A glycine, the one residue without a side chain, lay midway along a helix of the target, a Dabb family protein from Bacillota. That helix, its neighbour and the edge of a sheet formed the site addressed by a 92-residue minibinder. All structures and outcomes described here were computed, and none was measured in an assay.

Target sequence: MIVHNLLLKLQDRSSESIENTRKLLLSMGGRIEVIRDLKVFVDIRHAESSYDISLIAKFDSMDDFQTYLPHPVHVEIGNQLKSKLSAAANVCYEE

Starting binder sequence: SYYRRLGRLLRRHPDAYDRALAAAVRALAALRRRGERSKRAQVRAVIRAFEANGLDLSRVLSEDELEEYVDVLNRAFGDDPDAARNFRMEDF

Here is the predicted structure of the unmutated complex.
């Protein structure tokens, strides 16, 4: 199982903006068939070092993850997000 | 699906793919500015943008798949010629 783990920090850190972004990310789950599991969580700590959103997406193989990257839904959402983010970090690992 | 073949191309040539994508979006925006709506002209512009960056997209996608990909790029990036300038698929 391949796991894509993404942390996002938004420019607009209001609760409304964060919730809208969470919903946008969750919308991929039923539209990108290679996503085996998708979870999107909101930070509750609100520390200075904290990010706002954690995304965890799981795939059966690296080939499925590579299919996800250029998928139309991912590309559309990624471009919508690009202008909303102040920071992003990612790690991809096997579980 | 053709997304799997695009994914393999991106994995093999990530920097070239990102440059080709940015060039393709710019070319499509330029066509729209001139009032060019031909799908054939748009497909040709995308193929040439990838070719200019060393990628032979016409060997990866069929003609029908290229038309669909053009629709995806137009929908995702719109009329802004610089919309994909710093876009990196791997960051998301």

In the starting model, the binder's first helix lay along the target from Asp63 to Pro72, and its fourth helix met target Pro72, Val75, Glu76 and Asn79. Its C-terminal loop passed the glycine, Gly78, and reached target His4 in the sheet. Each candidate was made from the running best, initially the starting design, and compared with it.

## Candidate 1: position 89

Incorporating M89A was predicted to leave affinity essentially unaltered. In the C-terminal loop, Met89 had rested against target Leu69, Pro70 and Val75. Alanine reached only Leu69, and binder Ala76 also lost contact with Val75. The long side chain therefore seemed dispensable, but without a gain the edit was not kept.

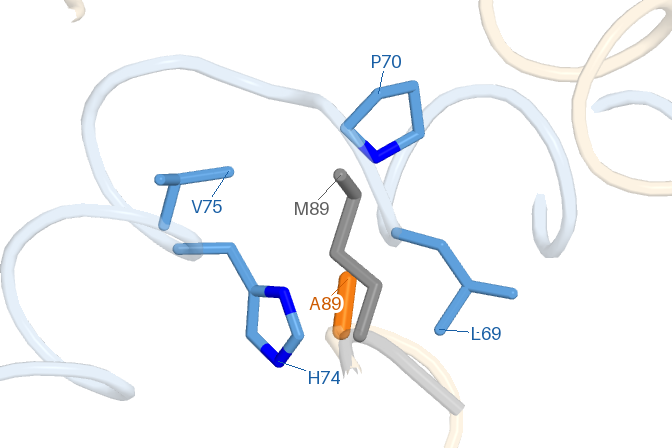
M89A beside target Leu69, Pro70, His74 and Val75, with the old side chain gray, the new one orange and target residues blue. Dashes in these pictures mark polar contacts in a single prediction; the text counts only contacts that most of the models share.

## Candidate 2: position 85

Consider R85Q. Relative to the running best, predicted affinity was neither raised nor lowered. The loop arginine had only grazed target Lys82, whereas glutamine formed a backbone hydrogen bond with it. Neither this bond nor removing a positive charge near the lysine brought an evident benefit, and Arg85 stayed.

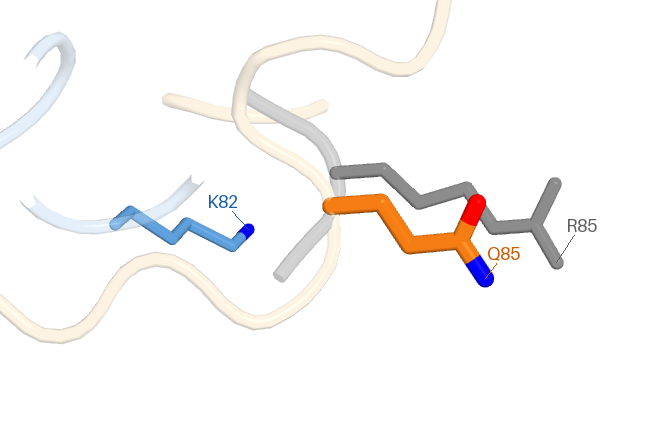
R85Q beside target Lys82.

## Candidate 3: position 89

When M89K was put into the binder, predicted affinity fell sharply, and no reliable pose was obtained. Methionine had occupied the nonpolar patch of target Leu69, Pro70 and Val75. Since alanine was tolerated, the likely difficulty was the cost of burying lysine's charge there. The edit was discarded.

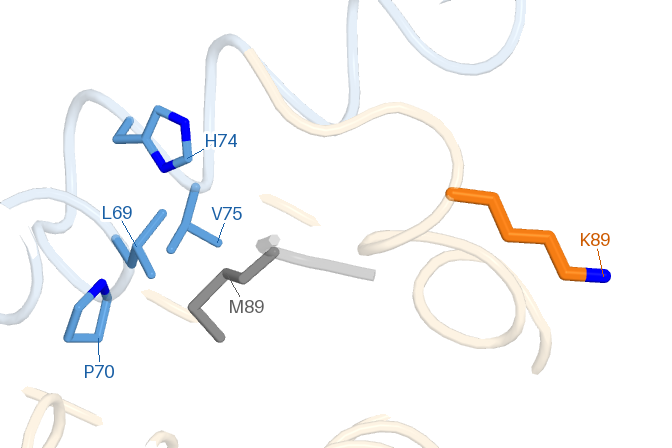
M89K, laid onto the earlier design's pose, beside target Leu69, Pro70, His74 and Val75.

## Candidate 4: positions 75 and 90

In this binder, R75H with E90G did not appreciably alter predicted binding. On the fourth helix, histidine replaced the arginine's salt bridge to target Glu76 with a hydrogen bond and still lay against that residue, which may have compensated. Loop position 90 was marginal to the interface with either residue. Neither edit was retained.

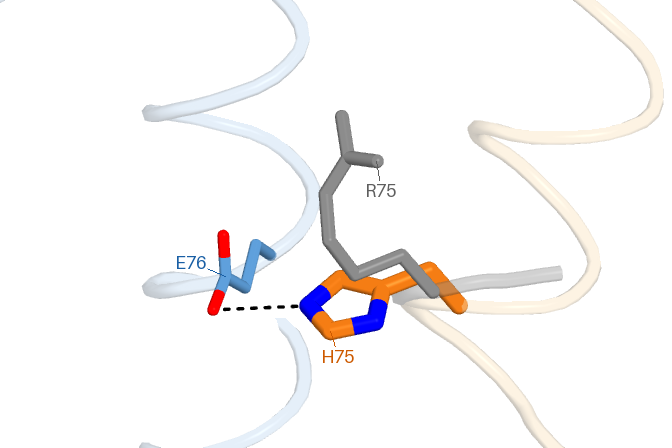
R75H beside target Glu76.

## Candidate 5: positions 3 and 87

Modelling of Y3I with F87Y placed the pair above the running best. On the first helix, Tyr3 had contacted target His71 and Pro72, and isoleucine added Thr67 and Pro70. In the loop, Tyr87 kept the phenylalanine's contacts with target Gly78 and Asn79 but lost Lys82. A closer fit of the branched isoleucine was a plausible explanation, although neither edit was isolated. Both were carried forward.

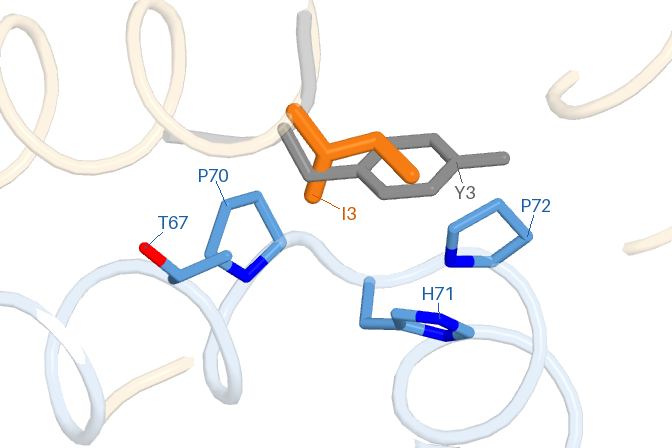
Y3I beside target Thr67, Pro70, His71 and Pro72.

## Candidate 6: positions 6, 75 and 90

The variant carrying L6F, R75K and E90F, set against the running best, was predicted to bind far more weakly and could not be placed with confidence. Binder Leu6 had rested on target Pro70, Arg75 had paired with target Glu76, and Glu90 had skimmed target Leu69 and Asn90. Either new ring might have crowded the interface, or lysine might have paired less well. All three edits were dropped.

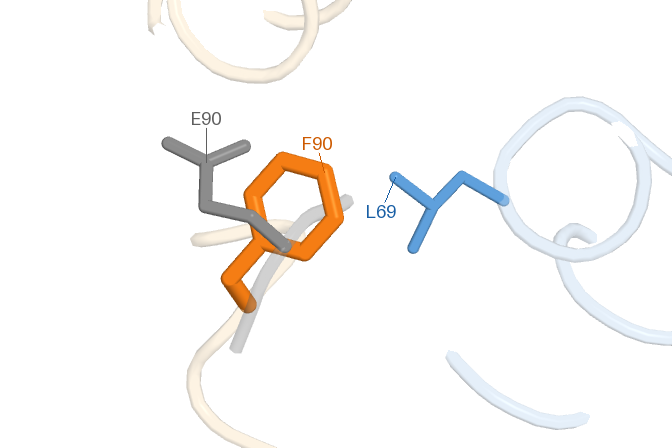
E90F beside target Leu69.

## Candidate 7: positions 83 and 87

Incorporating A83V and Y87H was predicted to reduce affinity greatly. Val83 kept the loop's backbone hydrogen bond to target Lys82 and added contact with Asn79, while His87 lost target Asn79 and retained only Gly78. Binder Arg4 and Phe92 also lost some contacts. The bulkier valine or the smaller, more polar ring may have unsettled the loop, and neither was kept.

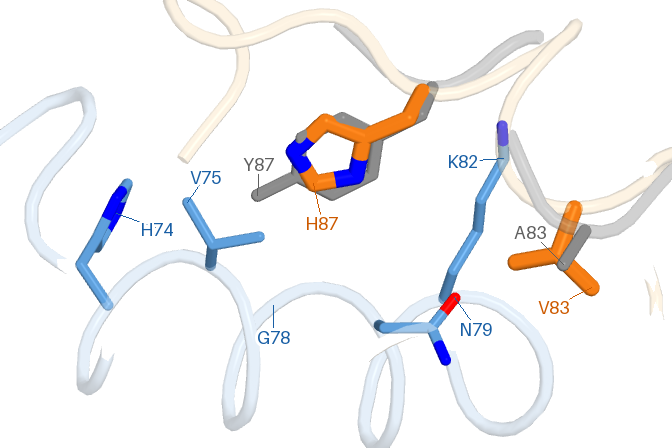
Y87H and A83V beside target His74, Val75, Gly78, Asn79 and Lys82.

## Candidate 8: position 7

Consider G7A. Relative to the running best, predicted affinity was lowered. Gly7, on the first helix, had scarcely met the target, and the added methyl group pressed against target Thr67 and Pro70. Binder Leu10 gained contact with Pro70, but Ile3 lost it, and Arg4 lost its salt bridge to target Asp63. Even one extra carbon apparently shifted the helix, so glycine remained.

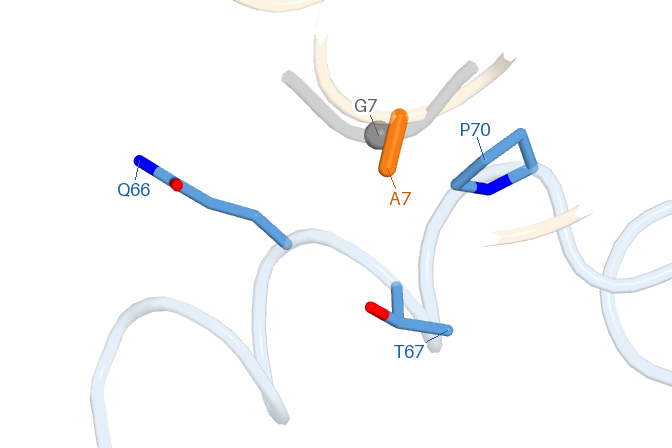
G7A beside target Gln66, Thr67 and Pro70.

## Candidate 9: position 11

When R11A was introduced, predicted affinity rose. One helical turn beyond Gly7, the arginine had lain against target Met62 and Gln66 without forming a salt bridge. Alanine kept the Gln66 contact, and binder Arg4 gained packing against target Thr67. Removing a long, unpaired charged side chain may have let the helix settle better. This candidate became the running best.

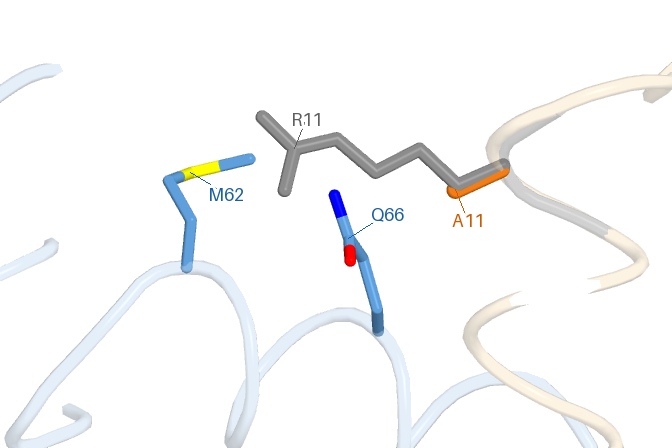
R11A beside target Met62 and Gln66.

## Candidate 10: positions 64, 84 and 92

In this binder, D64E, A84R and F92W together reduced predicted binding. Binder positions 64 and 84 made no persistent target contact before or after. At the C-terminus, tryptophan kept the backbone hydrogen bonds and the contact with target Leu85, gave up Lys82, and added target Leu6, His74 and Leu81. This broader packing did not explain the decline, and the set was rejected.

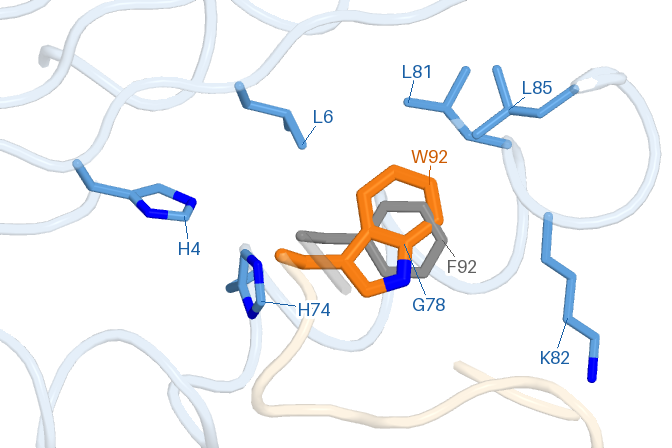
F92W beside target His4, Leu6, His74, Gly78, Leu81, Lys82 and Leu85.

## Candidate 11: positions 20, 90 and 92

Modelling of A20G, E90Q and F92W placed the combination above the running best. Position 20, on the second helix, stayed clear of the target, and Gln90 remained peripheral. Trp92 lay against target Leu6, His74, Gly78 and Leu85, though of the backbone hydrogen bonds it kept only that to His4. Binder Asp91 gained a backbone hydrogen bond to target Asn90, while Met89 lost target Leu69. All three edits were carried forward. The contrast with candidate 10 suggested that the accompanying edits mattered.

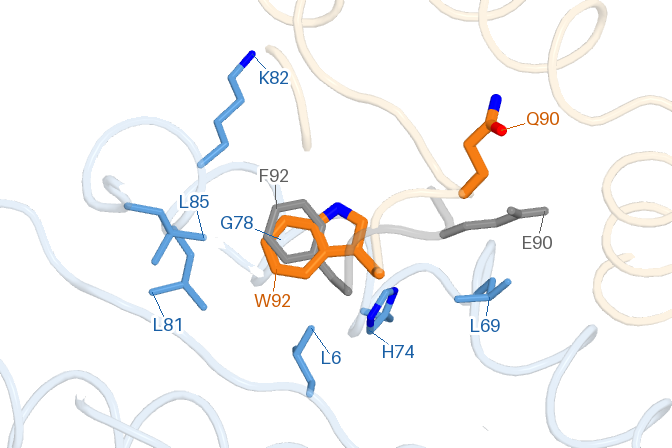
F92W and E90Q beside target Leu6, Leu69, His74, Gly78, Leu81, Lys82 and Leu85.

## Candidate 12: positions 10 and 87

The L10F and Y87E variant, set against the running best, was a far weaker binder in prediction, with no dependable pose. Leu10, on the first helix, had contacted target Leu69, and Tyr87 had covered target Gly78, Asn79 and Lys82. A glycine leaves a flat patch that suits a ring and offers little to a carboxylate, although crowding by Phe10 was also possible. Both edits were discarded.

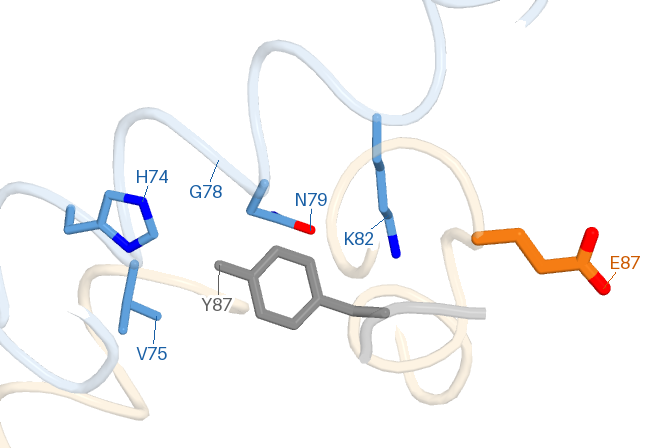
Y87E, laid onto the earlier design's pose, beside target His74, Val75, Gly78, Asn79 and Lys82.

## Candidate 13: positions 60 and 84

Incorporating V60I and A84R was predicted to boost affinity. Both lay in loops, and neither new residue held a lasting contact with the target, although Ala84 had brushed target Lys82. The contacts thus left the gain unexplained, and an effect on the binder's own conformation was only a possibility. Both edits joined the running best.

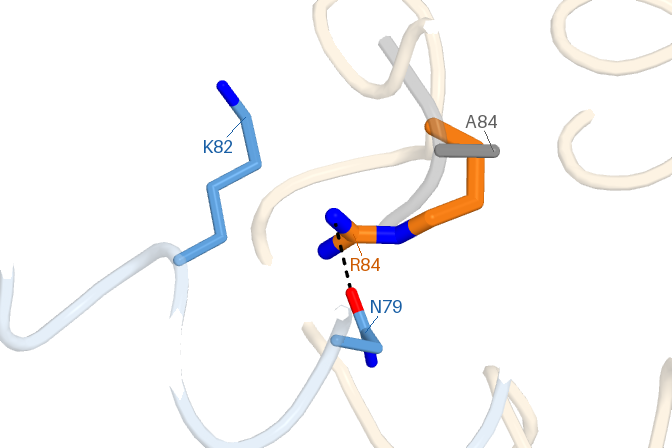
A84R beside target Asn79 and Lys82.

## Candidate 14: position 92

Consider W92F, a return to the starting residue. Relative to the running best, predicted affinity was greatly lowered. Phenylalanine kept the backbone hydrogen bond to target His4 and the contact with Leu85, but lost target Leu6, His74 and Gly78. This single edit isolated the value of tryptophan in this background, where its larger ring probably filled the space between helix and sheet more completely. Trp92 was retained.

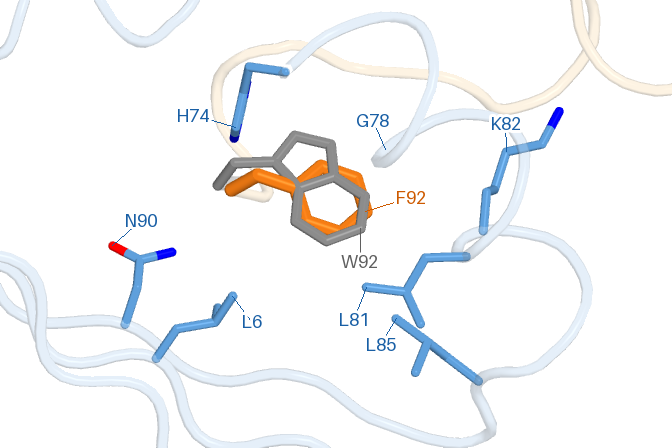
W92F beside target Leu6, His74, Gly78, Leu81, Lys82, Leu85 and Asn90.

## Candidate 15: position 4

When R4N was put into the first helix, predicted affinity fell steeply and the pose became uncertain. Arg4 had formed salt bridges with target Asp63 and Asp64 and a hydrogen bond with Thr67. Short, neutral asparagine presumably lacked both the reach and the charge to engage this acidic pair. Arginine stayed.

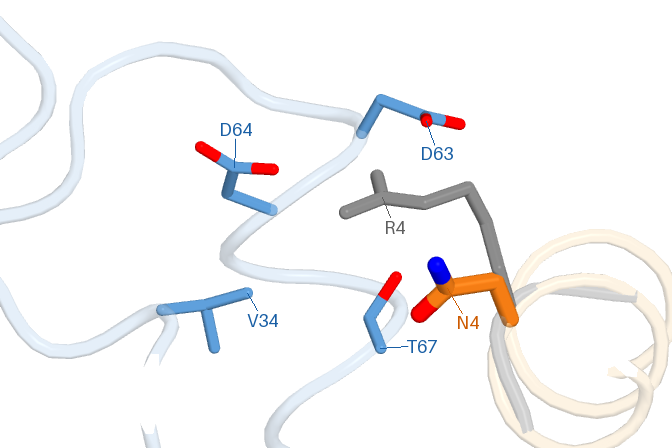
R4N, laid onto the earlier design's pose, beside target Val34, Asp63, Asp64 and Thr67.

## Candidate 16: position 75

In this binder, R75Q reduced predicted binding. Arginine had packed against target Glu76 and formed a salt bridge with it, whereas glutamine hardly reached it. Binder Ala76 also lost Glu76, although Met89 regained target Leu69. Given the earlier tolerance of histidine, close polar contact with the glutamate may have mattered more than charge itself. The edit was not kept.

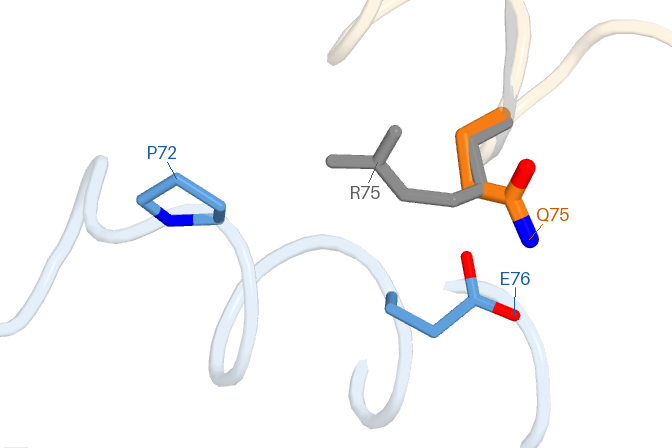
R75Q beside target Pro72 and Glu76.

## Candidate 17: position 91

Modelling of D91E placed it far below the running best. The longer acidic residue preserved the loop's backbone hydrogen bond to target Asn90, and binder Met89 gained contact with target Leu69. Nothing in these contacts accounted for so large a predicted loss. Asp91 was retained.

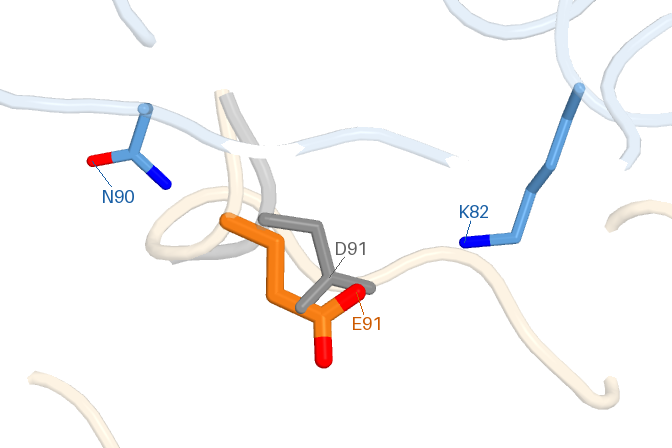
D91E beside target Lys82 and Asn90.

## Candidate 18: positions 80 and 87

The D80Y and Y87D variant, set against the running best, was predicted to bind much more weakly and yielded no trustworthy pose. Asp80, in the loop, had only skirted target Asn79, while Tyr87 had covered target Gly78 and Asn79. The result again suggested a preference for a large ring at position 87, but every replacement of that tyrosine had come with a second edit. The pair was dropped.

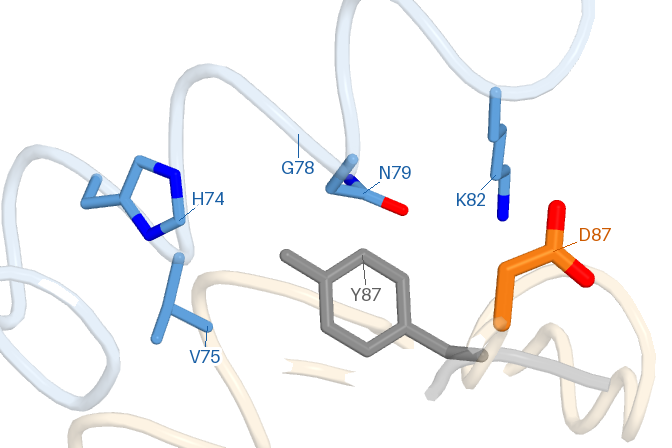
Y87D beside target His74, Val75, Gly78, Asn79 and Lys82.

## Candidate 19: positions 3 and 76

Incorporating I3A and A76F was predicted to reduce affinity severely, and the binding pose was left unresolved. Ile3 had spanned target Thr67, Pro70, His71 and Pro72. Binder Ala76 had sat against target Val75 and Glu76, with a backbone hydrogen bond to Asn79. Lost packing at the first position, excess bulk at the second, or both could have been responsible. Neither edit was kept.

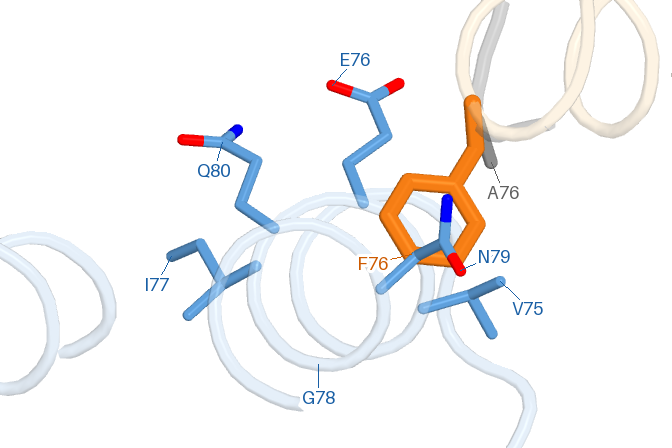
A76F, laid onto the earlier design's pose, beside target Val75, Glu76, Ile77, Gly78, Asn79 and Gln80.

## What the predictions favored

The best design overall was candidate 13, which carried Y3I, R11A, A20G, V60I, A84R, F87Y, E90Q and F92W. Its predicted binding was far better than that of the starting design, and its interface was modelled with confidence.

Final binder sequence: SYIRRLGRLLARHPDAYDRGLAAAVRALAALRRRGERSKRAQVRAVIRAFEANGLDLSRILSEDELEEYVDVLNRAFGDDPDARRNYRMQDW

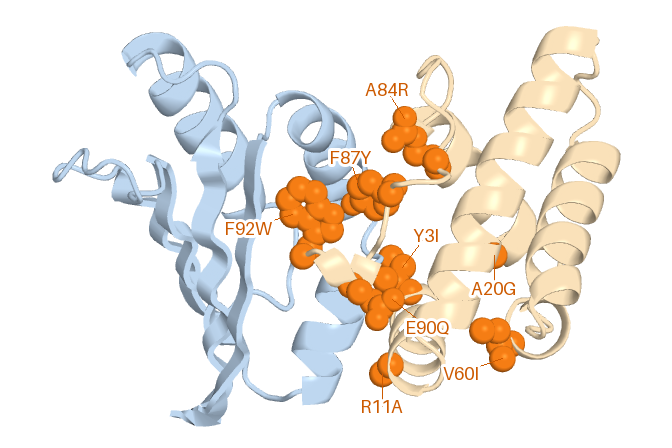
The final complex, with the target pale blue, the binder pale orange and side chains that differ from the start shown as orange spheres.

Single edits gave the clearest guidance. The predictions favored arginine at binder position 4, facing target Asp63 and Asp64, and tryptophan at position 92, against target Leu6, His74, Gly78 and Leu85. They also favored close polar contact from position 75 to target Glu76, and little bulk along the first helix, with glycine at 7 and alanine at 11. Position 89 accepted either nonpolar residue examined, and position 91 preferred aspartate for reasons that remained unclear.

Combined edits pointed more tentatively to isoleucine at position 3 beside the target's prolines, a large aromatic ring at 87 over target Gly78, and alanine at 76 against target Val75. The predictions argued against burying a charge near target Leu69, Pro70 and Val75, enlarging Gly7, or shortening Arg4 or Trp92. Acids at position 87 and rings at positions 6, 10 or 76 were also suspect, although each had been examined only alongside other edits.